Swapping residues in a nanobody against a clostridial guanylate kinase

The starting design is a 120-residue nanobody that lies against guanylate kinase from Clostridia, using its three CDR loops and part of its framework. All the structures and outcomes here come from computer prediction, and none has been tested in the lab.

Target sequence: MKGEKYLFVVSGPSGTGKDTVVASLLKKHPEIQHTVSATTRTPREGEKDGINYHFMTVADFEDHLAHDQIVEHTKYCENYYGTLRSEIEGRMALGIPVILVIEVEGAGNIKKMYPGATTIFVLPPDMEELERRLRNRGTENEETIQRRLKRAETEIANSVNYDEHVVNVEVDSCAESIYSIIQFKLKHGAAE

Starting nanobody: DVQLVESGGGLVQAGGSLRLSCAASGFTSSSYWDYWGRQAPGKGREWVSGINVKSGSTAYASSVKGRFTISRDNAKNTLYLQMNNLKPEDTALYYCARLIMEGTLASLYWGQGTQVTVSS

Here is the predicted structure of the unmutated complex.
Amino acid sequence: MKGEKYLFVVSGPSGTGKDTVVASLLKKHPEIQHTVSATTRTPREGEKDGINYHFMTVADFEDHLAHDQIVEHTKYCENYYGTLRSEIEGRMALGIPVILVIEVEGAGNIKKMYPGATTIFVLPPDMEELERRLRNRGTENEETIQRRLKRAETEIANSVNYDEHVVNVEVDSCAESIYSIIQFKLKHGAAE
Amino acid sequence: DVQLVESGGGLVQAGGSLRLSCAASGFTSSSYWDYWGRQAPGKGREWVSGINVKSGSTAYASSVKGRFTISRDNAKNTLYLQMNNLKPEDTALYYCARLIMEGTLASLYWGQGTQVTVSS
């Protein structure tokens, strides 16, 4: 599909700070956009359709699913949340760089749908730092922490087929590395 | 002039063994993770195994777990893949990769590959 060079997929293990890094990137470089999610929950006061979320009924959401209009979705507290195909393809058609932050399994699915997209894997500085970040988050027992670390290690081991790798040593610096990748790909990534 | 050169491929009967090597030269930094991947004819690249260079931790694709062993000789800067109990579906071009951290970026380098053919 033409315009796939404008699609950037950011993934990586839990605890690497990928959402925080992308938030920093979007604040500093507003020409780059994140997708507006679709949801079936009712709007809260002050929320506007098409800005905070694409608000829809469960029936509408399920109809979009049935017609292949949702590229990724989850269900939380009886509400659907998902990414509309139009949010990605609309920005691609306009030449607007668009970022999707997603878990590693979903990133693979997006790359199959859009082979010209750039996949970017966010690494921790090392496994000791990832362990420290996971332990600082909460109250999880040793068994759960070790399971998460093993999962993260497996995800890093599986990351060899991602197009780019960045290291989150410091959030703002990591965000600027992603920005540099985006600039390079948009300049040199004409056909795919 | 960084270079990764695989060797040790060849023709082997099902049930047999091979040991692949990947010699690295020209690198000024040590790698973070080293990898083996493979590509069968007409198929996409498949991850096979990875090793964390500092810790020695290893991971394997489910299709090879228990049959293949990744290892390193740090003194020789060489990566190995011991492949036991080979099956015809293991037939592929095998290549190594090296992930090197350069501050906030990590660069992935690939070798050219060595052919492994397993006859039934």

Positions are counted straight along each chain, without antibody numbering. The binder's W33, Y35, W47 and S57 gather around the target helix carrying E153, I156 and A157, while its Y35, W47, L108 and W110 surround target V160 in the following loop. In CDR3, T104 and A106 form backbone hydrogen bonds with a target strand at V167 and H165. Binder Y32 rests on target L123. Each variant is built on the best design so far and compared with it.

The first variant swaps W to Y at position 33 in CDR1, where the tryptophan lies against target E153, I156 and A157. The modelled interaction is about the same, so W33 stays. Tyrosine keeps I156 and A157 but lets go of E153. Elsewhere, binder Y32 gains a hydrogen bond to the backbone of target P124, and binder K54 a salt bridge to target D126, which may offset the smaller ring.

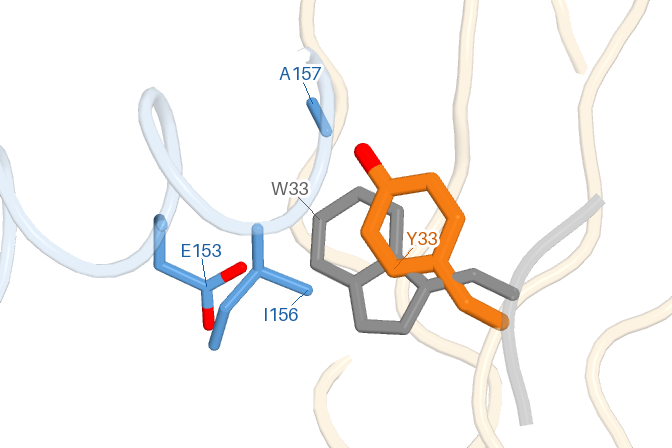
W to Y at position 33 beside target E153, I156 and A157, with the old side chain gray, the new one orange and target residues blue. Dashes in these pictures mark polar contacts in a single prediction; some don't hold up in repeat predictions, and the text doesn't count them.

Next comes A to R at position 59 in CDR2, where alanine only grazes target A157. The computed result hardly moves, and the swap is left out. Arginine reaches target E153, T154 and A157, with a salt bridge to E153 and a hydrogen bond to T154. The cost of ordering and desolvating a long charged side chain may cancel what those contacts offer.

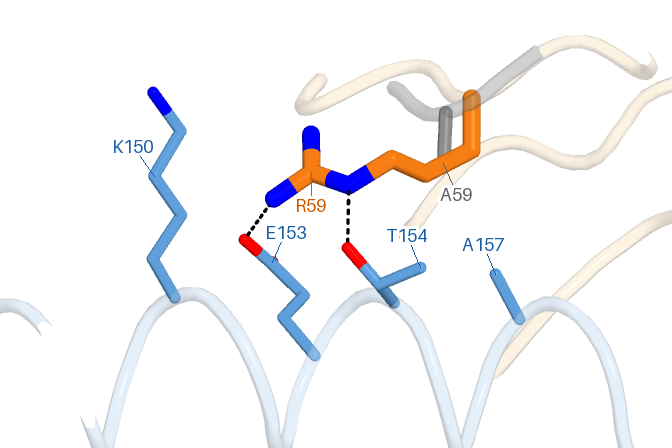
A to R at position 59, with target K150, E153, T154 and A157.

Two swaps then arrive together, Y to N at position 35 and S to D at position 57. The CDR1 tyrosine covers target A157 and V160 and hydrogen bonds to the backbone of I156, while the CDR2 serine hydrogen bonds to target E153. The modelled interaction gets weaker, and neither is kept. Asparagine touches only V160, and aspartate puts its negative charge beside that of E153. Lost packing or repulsion could be responsible, and this variant cannot separate them.

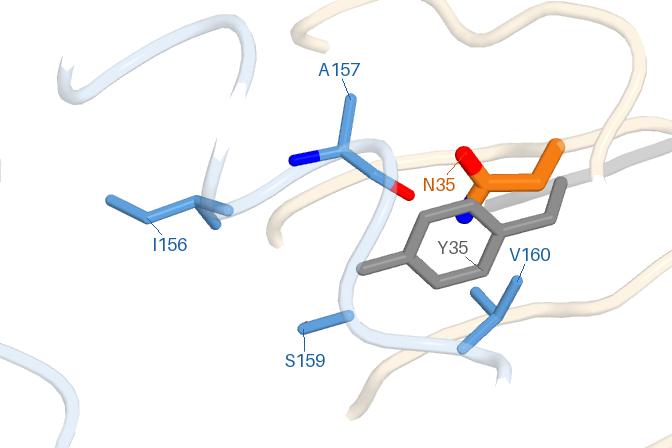
Y to N at position 35, with target I156, A157, S159 and V160.

Y to H at position 35 replaces the same tyrosine over target I156, A157 and V160, this time alone. It is computed to be unfavorable and is dropped. Histidine still touches A157 and V160, and its hydrogen bond goes to the backbone of A157 instead. With such similar contacts, a plausible reading is that a more polar side chain suits this greasy patch poorly.

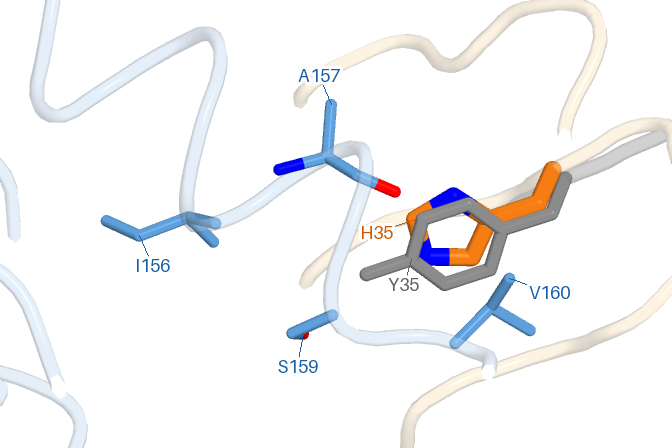
Y to H at position 35, with target I156, A157, S159 and V160.

In CDR3, A to G at position 106 changes a residue that both leans on target H165 and pairs with its backbone. The modelled interaction gets stronger, making this the best design so far. Glycine gives up the packing but keeps the hydrogen bond. The contacts do not explain the gain, though losing the methyl group may let the loop settle more comfortably along the strand.

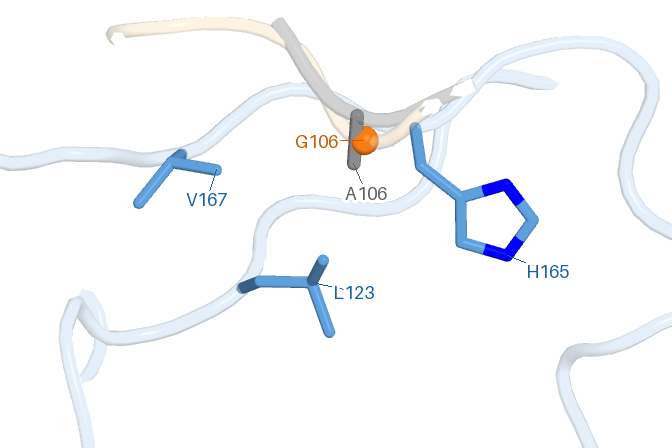
A to G at position 106, with target L123, H165 and V167.

With G106 in place, the next swap is L to P at position 99, a CDR3 leucine now touching target L123 and H165. The modelled interaction gets much weaker, so L99 stays. The nanobody can no longer be placed reliably, leaving no new contacts to interpret. Proline probably loses the leucine's nonpolar fit, and it may also distort the base of the loop.

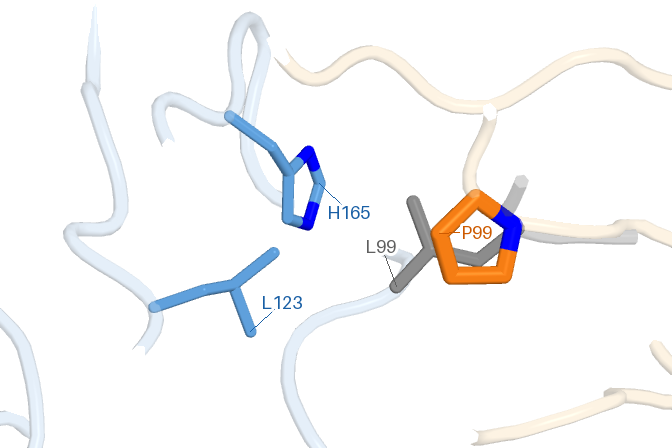
L to P at position 99, with target L123 and H165.

Y to V at position 32 alters a CDR1 ring that, in this design, only brushes target L123, P124, D126, M127 and I156. The swap is computed to be unfavorable and is set aside. Valine makes no consistent contact with the target, suggesting that even the light touch of the longer side chain is useful.

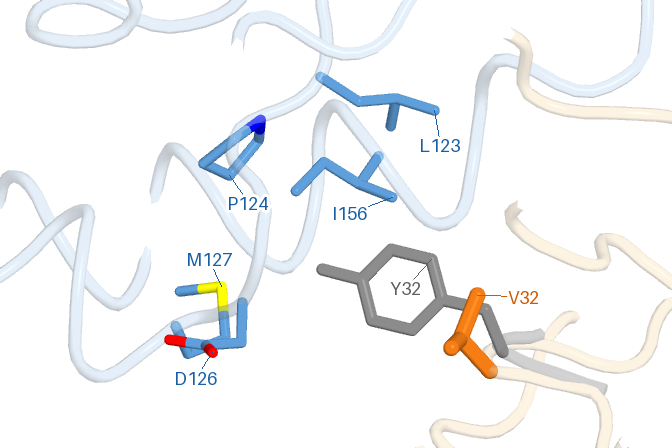
Y to V at position 32, with target L123, P124, D126, M127 and I156.

Another variant pairs Y to V at position 35 with M to L at position 101. The tyrosine contacts target I156, A157 and V160, and the CDR3 methionine lies on target L123, P125 and V167. Together they strengthen the modelled interaction, and both are carried forward. Valine keeps A157 and V160 without the hydrogen bond, leucine keeps only V167, and binder W47 trades target V160 for T154. Neither swap can take the credit alone, but the result fits the idea that nonpolar packing matters more at position 35 than hydrogen bonding.

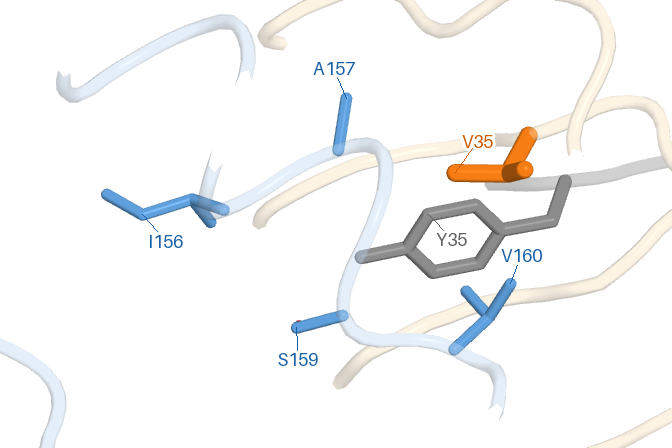
Y to V at position 35, with target I156, A157, S159 and V160.

L to H at position 99 returns to the leucine lying against target L123 and H165. This is computed to be strongly unfavorable and is discarded. As with proline, no dependable binding arrangement emerges. Histidine does not constrain the backbone as proline does, so the two results together suggest that leucine's shape and hydrophobicity matter in themselves.

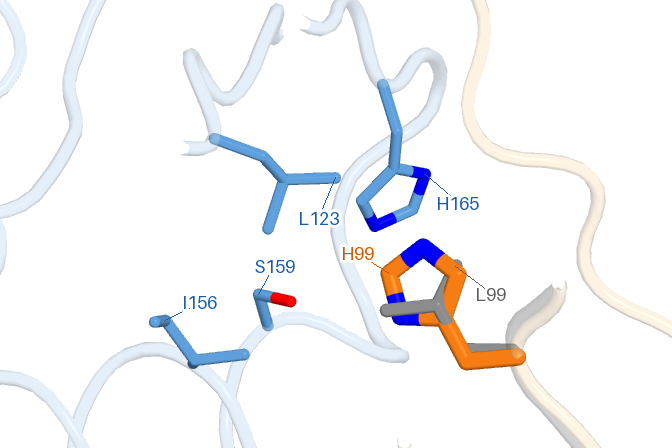
L to H at position 99, with target L123, I156, S159 and H165.

The next pair is L to I at position 105 and L to P at position 108. The first, in CDR3, skims target H165, V166, V167 and S177, while the second, in the framework, sits on target V160 and H165. The modelled interaction weakens, and both leucines stay. The new residues touch the same partners. Binder A97 gains contact with target V160 and binder W110 with target N161, while binder R45 loses a backbone hydrogen bond to N161. These shifts give no clear explanation, although either swap could strain the backbone near the strand pairing.

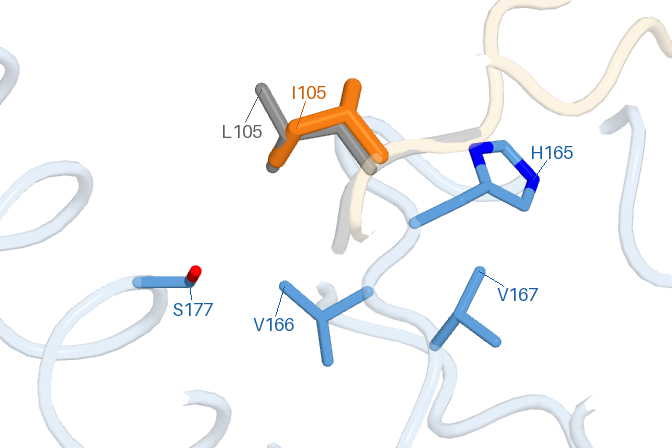
L to I at position 105, with target H165, V166, V167 and S177.

S to D at position 57 now appears alone, replacing the serine that hydrogen bonds to target E153. The modelled interaction is essentially unchanged, and serine is retained. Aspartate sits against E153 despite their like charges, and binder R45 loses its backbone hydrogen bond to target N161. This tolerance points to position 35 as the likelier problem in the earlier pair, though the surrounding design has since changed.

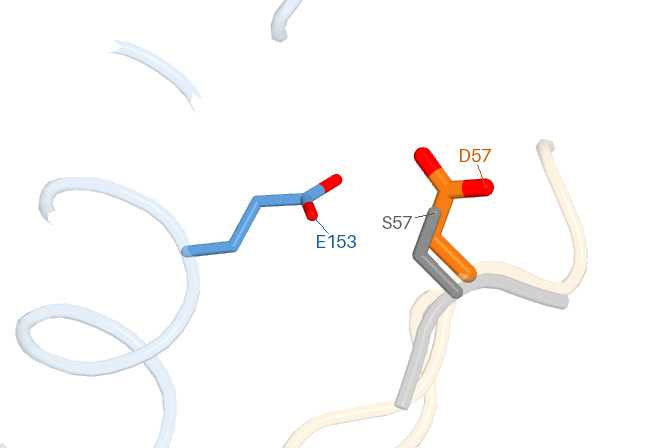
S to D at position 57, with target E153.

V to G at position 53 changes a CDR2 residue with no lasting contact with the target. It is computed to be favorable and joins the best design so far. Glycine makes no steady contact either, but binder Y32 now rests on target L123 and hydrogen bonds to the backbone of P124, and binder L101 reaches target P125. The effect looks indirect, perhaps because glycine gives the neighboring loops room to settle.

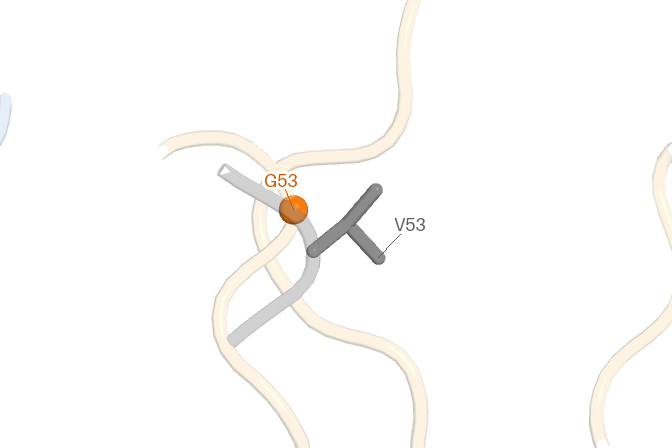
V to G at position 53, with no target residue near enough to show.

On this background, Y to V at position 32 is tried again, with the tyrosine now engaging target L123 and P124. The modelled interaction gets much weaker, and Y32 stays. Valine again finds no steady partner, and binder L101 loses target P125. The same swap probably costs more now because the tyrosine has more to lose.

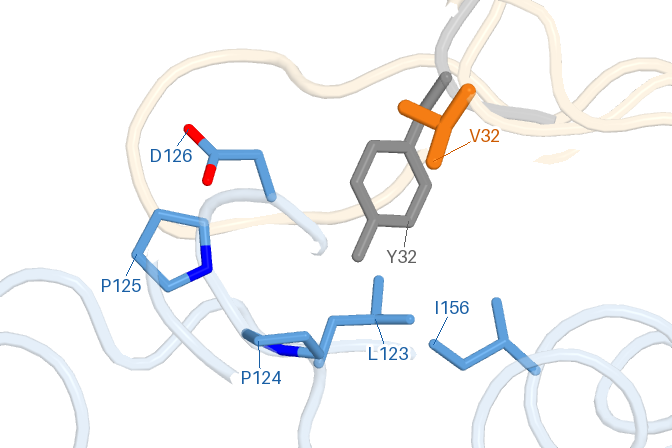
Y to V at position 32, with target L123, P124, P125, D126 and I156.

Y to D at position 32 comes with T to S at position 58. The tyrosine holds target L123 and P124, and the CDR2 threonine hydrogen bonds through its backbone to target K150. The pair is computed to be unfavorable and is not adopted. Serine preserves that bond, but aspartate has no stable contact. Binder L101 loses target P125, and binder W33 trades target A157 for M127. The missing ring is the likelier cause, though the contacts do not show why the penalty is milder than with valine.

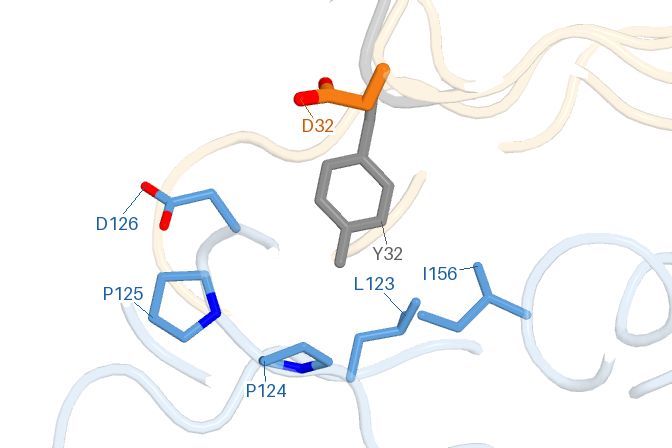
Y to D at position 32, with target L123, P124, P125, D126 and I156.

Y to H at position 32 is combined with N to W at position 52. The tyrosine again starts on target L123 and P124, and the CDR2 asparagine lightly touches target M127 and E153. The modelled interaction becomes far weaker, so neither is kept. Tryptophan presses against both of those residues, but histidine finds no steady contact. Binder W33 loses target E153 and A157, binder K54 loses its salt bridge to target E128, and binder K65 comes near the like charge of target K150. The bulky tryptophan may disturb its neighbors, compounding the loss of tyrosine.

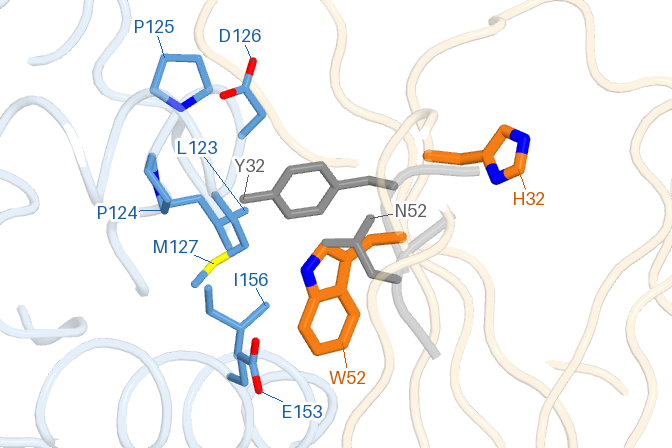
Y to H at position 32 and N to W at position 52, with target residues including L123, P124, M127 and E153.

The best design overall carries Y to V at position 35, V to G at position 53, M to L at position 101 and A to G at position 106. Its modelled interaction is much stronger than that of the starting design, and its interface is predicted with confidence.

Final nanobody: DVQLVESGGGLVQAGGSLRLSCAASGFTSSSYWDVWGRQAPGKGREWVSGINGKSGSTAYASSVKGRFTISRDNAKNTLYLQMNNLKPEDTALYYCARLILEGTLGSLYWGQGTQVTVSS

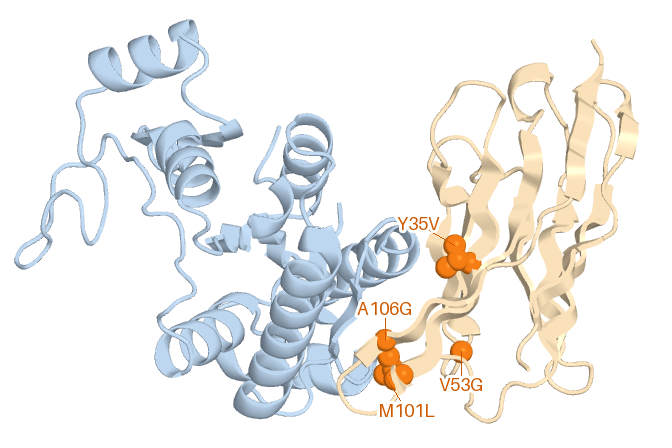
The whole final complex, with the target pale blue, the binder pale orange and side chains that differ from the start as orange spheres.

For this target, the predictions favor nonpolar packing alongside backbone pairing with the strand at H165 and V167. The clearest preferences in the binder are leucine at 99, against target L123 and H165, and tyrosine at 32, reaching target L123 and the backbone of P124. Binder T104 and G106 supply the strand pairing, and glycine is also favored at 53, away from the contact surface. Valine at 35 and leucine at 101 are favored as a pair, while binder W33, W47, L108 and W110 help cover the target's helix and V160. Added or altered charges near target E153, at binder positions 57 and 59, bring no computed gain. The predictions argue against replacing Y32 or L99 and against polar residues at 35. They also cast doubt on tryptophan at 52, isoleucine at 105 and proline at 108, though each of those appears only in a double swap.